The site on UPF0102 protein KC678_05415, from a Candidatus Dojkabacteria bacterium, poses a double chemical problem. An exposed strand edge offers backbone hydrogen bonds, while the helix beside it mixes greasy and aromatic side chains with positively charged ones. Every effect on binding described here is inferred by computation, as is every structure, and none has been observed.

Target sequence: MDTRLQGGVFEYIACKYLQRKGYKLIQKNFYTKVGEIDLIFKDKDLTIFVEVKGLTKSFNNLLETVSKRKKKRLLATIYKWLLVNNKQDTFWRIDFLGIILKENKYIVTHIQNIDMNSI

Starting binder, a 93-residue minibinder: MRQTIETRFYRITEESFKNEDGNDVVTVEFELLPATFLEDLSEEARSRFLAGVVGAVYDAENNVSDIALPDEDGNPVRYRLRASDDGVEVERL

Folding the sequences together gives this model.
């Protein structure tokens, strides 16, 4: 898995960060015709859908890079996952991870429970 | 709240707060100390090496992470990183 991890360094870091928080990985890279979910985790009875973004800049650009169209695709993909797994009545949320690489450091910014009300 | 963990070869700084929208936010900075080894690596190789060190430090079971770095011809060469209190050992596989 090392060759794939080199191409997916940000997802690798995100996975390790979330597992260290005590979340359990359910699935990587769930795909549908309309979108993709990067990572899916579990914290007890809560399902956490995680979007991972590698950044070259500070946190301020993180939320602004998520277009309304991308949010709709994500939500549709989440509903598909919930349906396929018979989890329509479970608690779930969306988290966002921005990861900045510098020469000798990684900076992870984890925004929990993103509000998707207008989608 | 802010917490810092520092060893001889890395520093982790974690901060937690609520943003203006009411979201819980956590920031974590992982910094490798010292960085001399990284100066000889390409930007891509540095990225992979840093990820490997983070993976080894976070690996609760064995403190090990396997990575691949490109050689001069671009071919992947595999390494095992093992983290301890004294540093990171690098073994070519």
């Amino acid at each position: 898995m090392d060759t794939r991890l080199q191409g997916g360094v940000f997802e690798y870091i995100a996975c390790k960060y979330l597992q260290r928080k005590g979340y359990k990985l359910i699935q990587k890279n769930f795909y549908t015709k309309v979108g993709e979910i990067d990572l899916i985790f579990k914290d007890k009875d809560l399902t956490i859908f995680v979007e991972v973004k590698g950044l070259t800049k500070s946190f301020n650009n993180l939320l602004e890079t998520v277009s309304k169209r991308k949010k709709k695709r994500l939500l549709a993909t989440i509903y598909k996952w919930l349906l396929v797994n018979n989890k329509q009545d479970t608690f779930w949320r969306i988290d966002f991870l921005g990861i900045i690489l510098k020469e000798n450091k990684y900076i992870v910014t984890h925004i929990q429970n993103i509000d998707m009300n207008s989608i | 709240m802010r917490q810092t963990i520092e060893t001889r070869f890395y520093r982790i700084t974690e901060e937690s707060f609520k943003n203006e929208d009411g979201n819980d936010v956590v920031t974590v900075e992982f910094e490798l100390l010292p960085a001399t080894f990284l100066e000889d690596l390409s930007e891509e190789a540095r990225s992979r090496f840093l990820a490997g060190v983070v993976g080894a430090v976070y690996d609760a079971e064995n403190n090990v992470s396997d990575i691949a770095l490109p050689d001069e011809d671009g071919n992947p060469v595999r390494y095992r990183l093992r983290a301890s209190d004294d540093g990171v050992e690098v073994e070519r596989l």

The binder pairs its third strand with target residues Asn104 to Gln112 and lays its second helix against the target's helix. All substitutions are in the binder. Each trial is compared with the parent sequence, the best design so far, and its substitutions carry forward only if it improves on that parent.

## Trial 1

With Val26 to Tyr, Ala51 to Gly and Tyr58 to His, the modelled interaction gets much weaker. In the parent, Val26 pairs with the backbone of target His110, Ala51 rests on target Tyr12, Ile13 and Tyr106, and Tyr58 lies against target Lys16, Tyr17 and Arg20. The variant has no reliable placement, and blame cannot be divided.

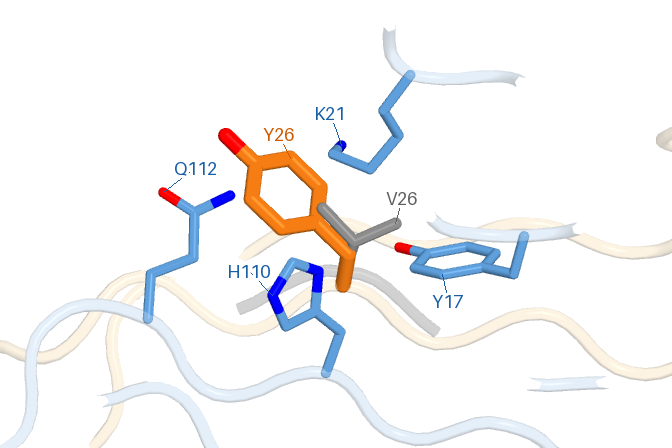
Val26 to Tyr near target Tyr17, Lys21, His110 and Gln112, with the old side chain gray, the new one orange and target residues blue. These views use one predicted model apiece and draw its polar contacts as dashes; the text follows the consensus of the predictions, so the two can differ.

## Trial 2

Phe30 to Arg alone greatly weakens the modelled interaction, leaving the docking uncertain. Phe30's steady contact is a backbone hydrogen bond to target Tyr106, which arginine could also make. The ring may therefore matter for supporting the paired strand.

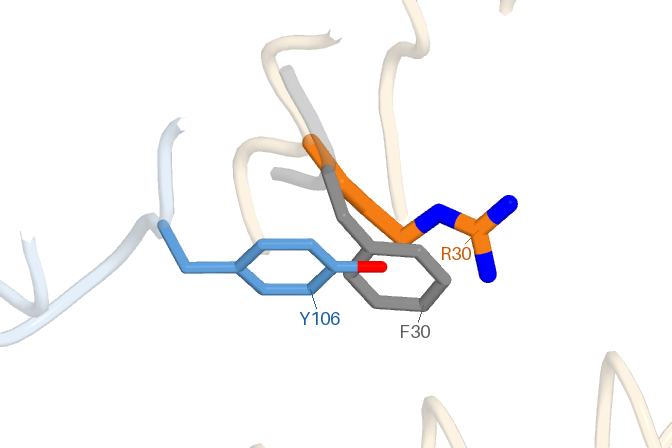
Phe30 to Arg beside target Tyr106.

## Trial 3

Glu29 to Leu and Tyr58 to Glu make the modelled interaction far weaker. No dependable pose emerges. Leucine cannot keep Glu29's salt bridge to target Lys105, and glutamate lacks the ring that Tyr58 sets against the target helix. Either loss could matter.

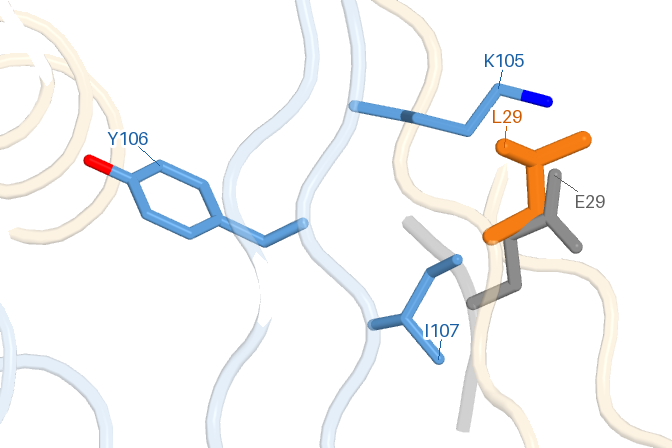
Glu29 to Leu, overlaid on the parent's pose, with target Lys105, Tyr106 and Ile107.

## Trial 4

After Ile5 to Val and Ala68 to Leu, the modelled interaction is essentially unchanged. Position 5 makes no lasting target contact in either form. Ala68 sits against target Asp2, whereas leucine only grazes target Arg4, suggesting a peripheral position.

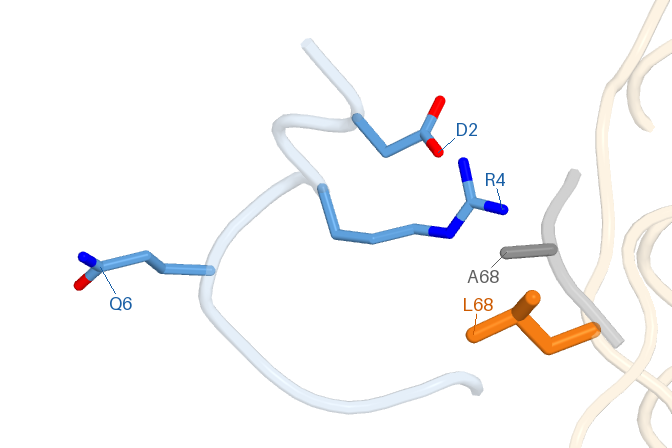
Ala68 to Leu with target Asp2, Arg4 and Gln6.

## Trial 5

Asn19 to Gly and Arg48 to Gln leave the modelled interaction about level. Asn19's glancing touch on target Ile111 and Arg48's packing on target Gln6 disappear, while binder Asp59 gains a salt bridge to target Lys16. The old contacts seem dispensable, or their loss is offset.

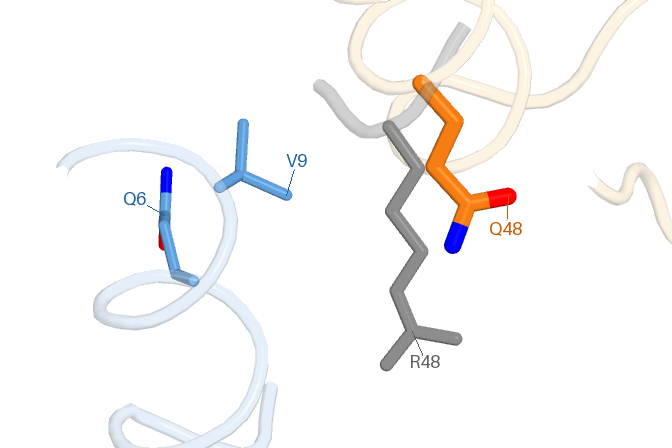
Arg48 to Gln with target Gln6 and Val9.

## Trial 6

The modelled interaction weakens with Ala35 to Gln, Tyr58 to Trp and Leu69 to Tyr. Trp58 keeps the tyrosine's partners and adds target Ile13, while Gln35 and Tyr69 make no steady contact. The binder shifts, however: its Asp24 pairs with target His110 instead of Gln112, and its Asn23 loses its hydrogen bonds to the target backbone. The larger ring may be displacing the strand.

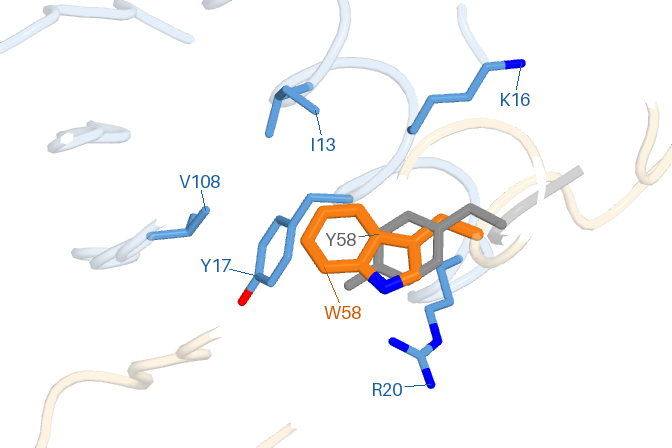
Tyr58 to Trp with target Ile13, Lys16, Tyr17, Arg20 and Val108.

## Trial 7

Val26 to Tyr, now by itself, gives a weaker modelled interaction. The tyrosine packs on target Tyr17 and Val108 in a different pose, and its backbone pairs with target Val108 instead of His110. The strand has slipped by two residues, probably to make room for the ring.

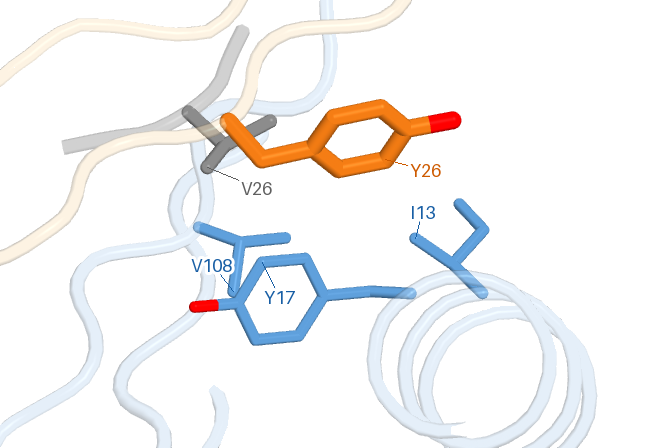
Val26 to Tyr, with the old binder overlaid on the new pose, near target Ile13, Tyr17 and Val108.

## Trial 8

Combining Glu29 to Leu with Leu50 to Glu weakens the modelled interaction sharply. The binder finds no convincing placement. The salt bridge to target Lys105 is again impossible, and a charge replaces the leucine that covers target Asn104 and Tyr106. Leu29 is shared with trial 3, which makes it suspect, but it is never tested alone.

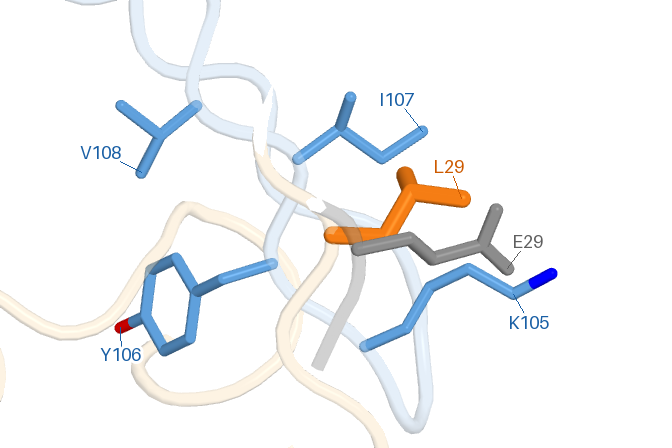
Glu29 to Leu, superposed on the parent's pose, with target Lys105 through Val108.

## Trial 9

Thr27 to Pro and Ala51 to Val yield a weaker modelled interaction. Thr27 packs on target Thr109, which proline only brushes, and proline generally suits strands poorly. Val51 trades target Ile13 for Val9, and binder Ser65 loses its hydrogen bond to target Tyr12. A distorted strand or a crowded helix could be responsible.

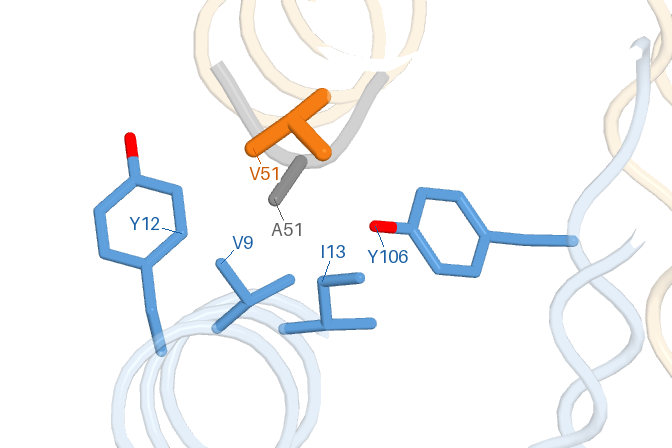
Ala51 to Val with target Val9, Tyr12, Ile13 and Tyr106.

## Trial 10

With Val28 to Glu and Arg48 to Ile, the modelled interaction gets stronger, and this becomes the parent sequence. Glu28 keeps valine's packing on target Tyr17 and backbone bond to target Val108, and adds salt bridges to target Arg20 and Lys21. Binder Glu14 also bridges to that lysine. Ile48 gives up target Gln6 and just reaches target Val9. Better charge matching is plausible, though neither substitution is isolated.

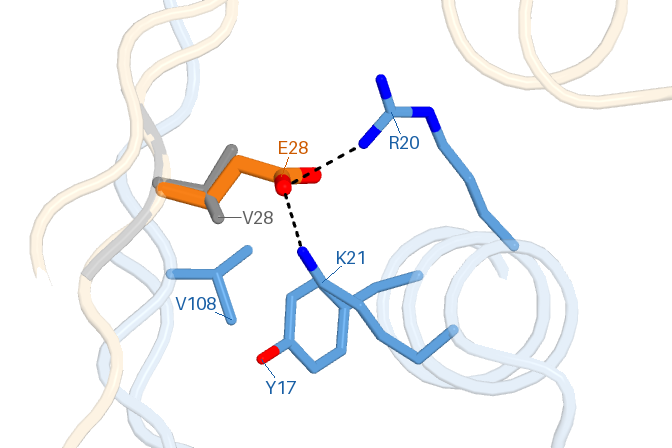
Val28 to Glu with target Tyr17, Arg20, Lys21 and Val108.

## Trial 11

Glu14 to Gln, Glu31 to Gln and Ala51 to Ile together weaken the modelled interaction. Both salt bridges to target Lys21 go, while Gln31 still packs on target Lys105. Ile51 contacts target Val9 in place of Tyr106, which also loses its contacts with binder Leu50 and the Ser47 backbone. Extra bulk at 51 may again be dislodging the helix.

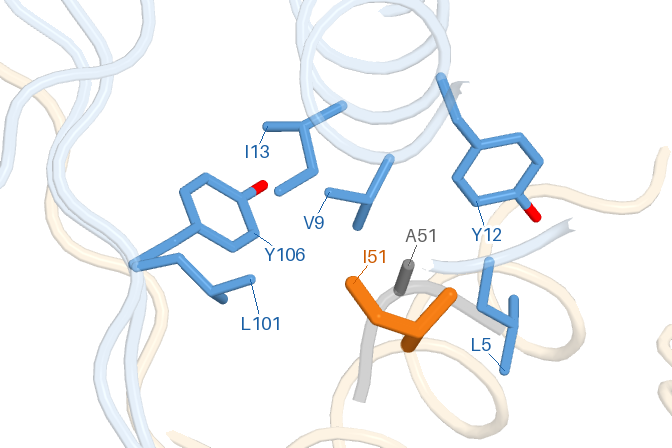
Ala51 to Ile with target Val9, Tyr12, Ile13 and Tyr106.

## Trial 12

Tyr58 to Phe removes only a hydroxyl, yet the modelled interaction gets weaker. The ring keeps target Arg20 but loses Lys16 and Tyr17. Along the same binder helix, Ala51 leaves target Tyr106 and Val54 leaves target Ile13. In this parent, the hydroxyl appears to help seat the helix.

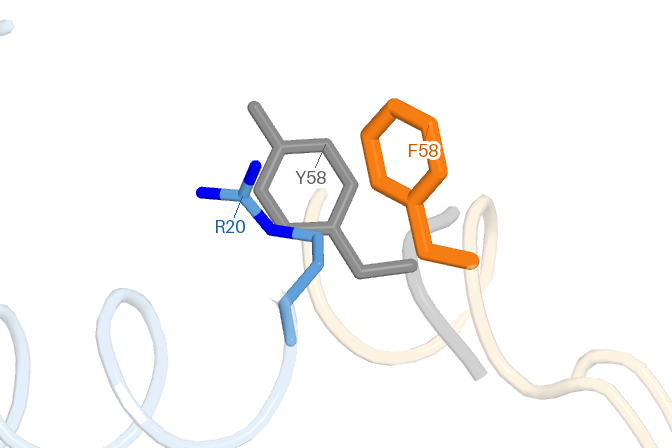
Tyr58 to Phe beside target Arg20, with the old binder overlaid on the new pose.

## Trial 13

A far weaker modelled interaction follows Glu14 to Lys, Phe30 to Asp and Gly55 to Tyr. Asp30 adds a salt bridge to target Arg20, and Tyr55 packs on target Lys16 and Gln19, where glycine made only light contact with the helix. But target Lys21 loses its bridges to binder positions 14 and 28. The new contacts apparently cannot offset that and the missing Phe30 ring.

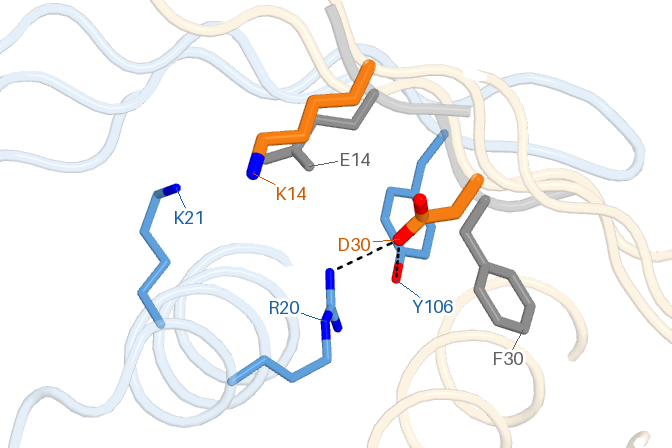
Phe30 to Asp and Glu14 to Lys with target Arg20, Lys21 and Tyr106.

## Trial 14

Pro34 to Glu strengthens the modelled interaction and joins the parent sequence. Neither side chain at this loop position holds a target contact, and binder Ala51 even loses its packing on target Tyr12. The contacts do not explain the gain.

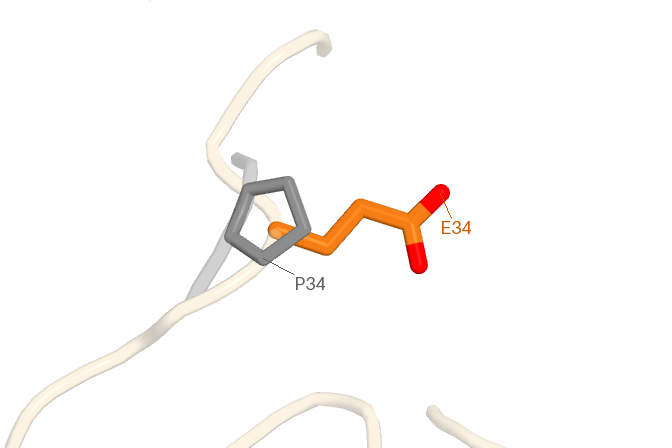
Pro34 to Glu, with no target residue near enough to draw.

## Trial 15

The modelled interaction gets weaker with Ser47 to Ala and Tyr58 to Phe. Ser47 hydrogen-bonds to target Tyr106 through both backbone and side chain, whereas alanine rests on target Leu101. Phe58 again retains only target Arg20. Since Phe58 alone was already costly, the serine's contribution is unclear.

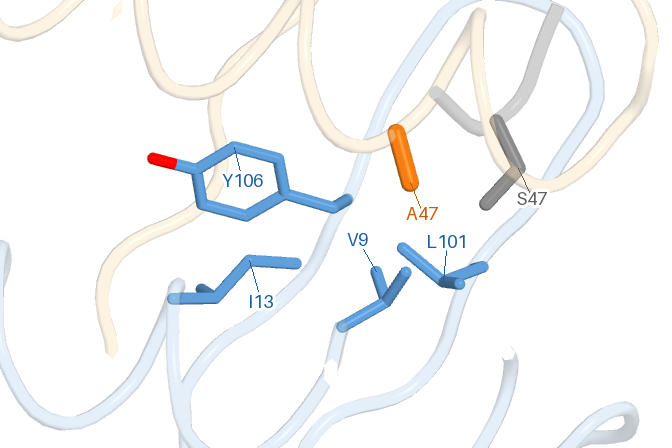
Ser47 to Ala with target Val9, Ile13, Leu101 and Tyr106.

## Trial 16

Ser47 to Ala, Tyr58 to Phe and Ser65 to Ala also leave the modelled interaction weaker than the parent's. Positions 47 and 58 behave as in trial 15, and Ala65 cannot make serine's hydrogen bond to target Tyr12. New packing of binder Glu44 on target Met1 and Leu5 does not seem to compensate.

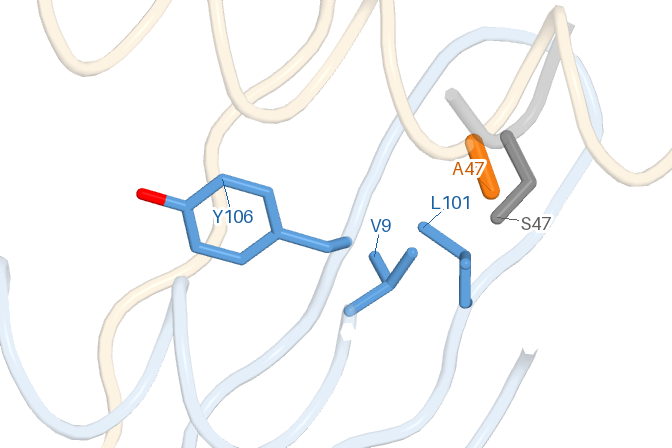
Ser47 to Ala with target Val9, Leu101 and Tyr106.

## Trial 17

Val26 to Thr, Glu28 to Leu and Tyr58 to Phe make the modelled interaction stronger, and all three enter the parent sequence. Threonine, shaped like valine, keeps the backbone bond to target His110. Leu28 forfeits both salt bridges but still packs on target Tyr17, and binder Glu14 switches from target Lys21 to Arg20.

This time Phe58 holds target Lys16, Tyr17 and Arg20 together. A nonpolar neighbour at 28 may suit phenylalanine better than glutamate does, although Thr26 could also contribute.

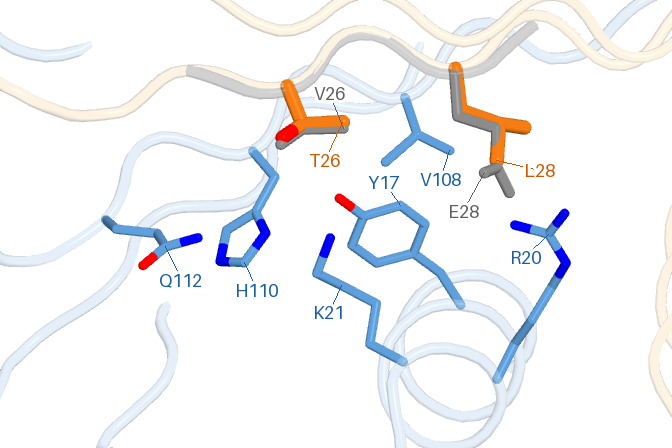
Glu28 to Leu and Val26 to Thr with target Tyr17, Arg20, Lys21, Val108, His110 and Gln112.

## Trial 18

With Phe30 to Trp and Phe58 to Met, the modelled interaction becomes much weaker. Trp30 spreads over target Glu103 to Tyr106, but its backbone pairs with target Asn104 instead of Tyr106, and binder Asp24 slips to target His110. Met58 keeps only target Arg20. As in trials 6 and 7, a larger side chain accompanies a displaced strand.

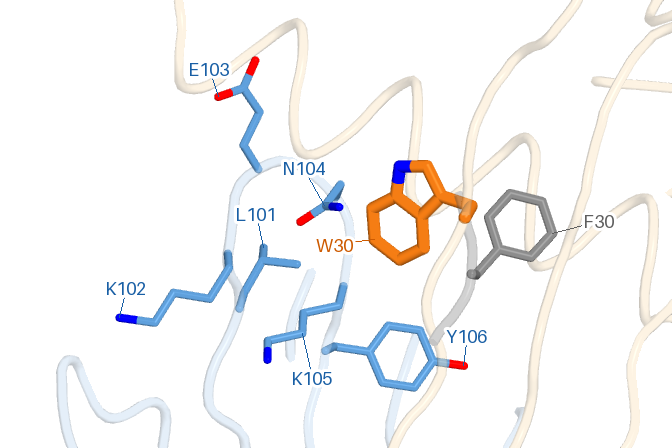
Phe30 to Trp, with the old binder overlaid on the new pose, near target Leu101 through Tyr106.

## What the predictions favor

The best design comes from trial 17. It carries Val26 to Thr, Val28 to Leu, Pro34 to Glu, Arg48 to Ile and Tyr58 to Phe. Its modelled interaction is far stronger than the starting binder's, and its interface is predicted with confidence.

Final binder: MRQTIETRFYRITEESFKNEDGNDVTTLEFELLEATFLEDLSEEARSIFLAGVVGAVFDAENNVSDIALPDEDGNPVRYRLRASDDGVEVERL

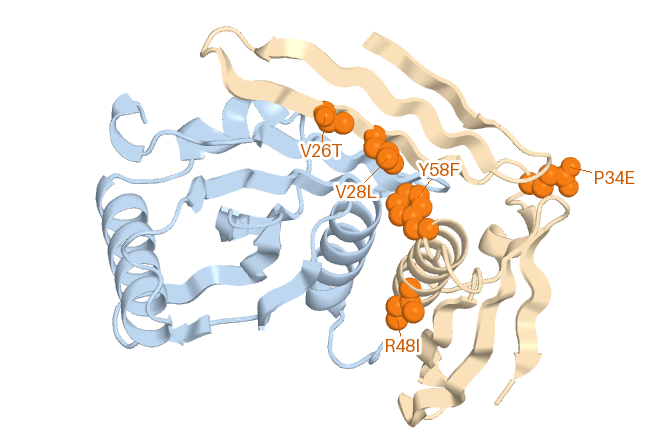
The final complex, with the target pale blue, the binder pale orange and side chains that differ from the start as orange spheres.

The predictions favor keeping the strand in register, with binder positions 24, 26, 28, 30 and 32 paired to target Gln112, His110, Val108, Tyr106 and Asn104. They prefer a compact, branched side chain at 26 and phenylalanine at 30. Position 28 packs on target Tyr17, and its best partner across the binder appears to vary: Glu28 does better with Tyr58, while Leu28 works with Phe58.

On the binder helix, the predictions favor Leu50 and a small Ala51 against target Tyr106, and a six-membered aromatic ring at 58 across target Lys16, Tyr17 and Arg20. Acids at 14 and 29, facing target Arg20 and Lys105, and serines at 47 and 65, bonded to target Tyr106 and Tyr12, look worth keeping, though they are changed only alongside other residues. Glu34 helps for reasons the contacts do not reveal.

The clearest things to avoid are tyrosine at 26 and replacing Phe30. Proline within the paired strand and bulk at 51 or 58 also look risky. Added contacts tend not to help the modelled interaction when the strand slips or the helix loses its seat.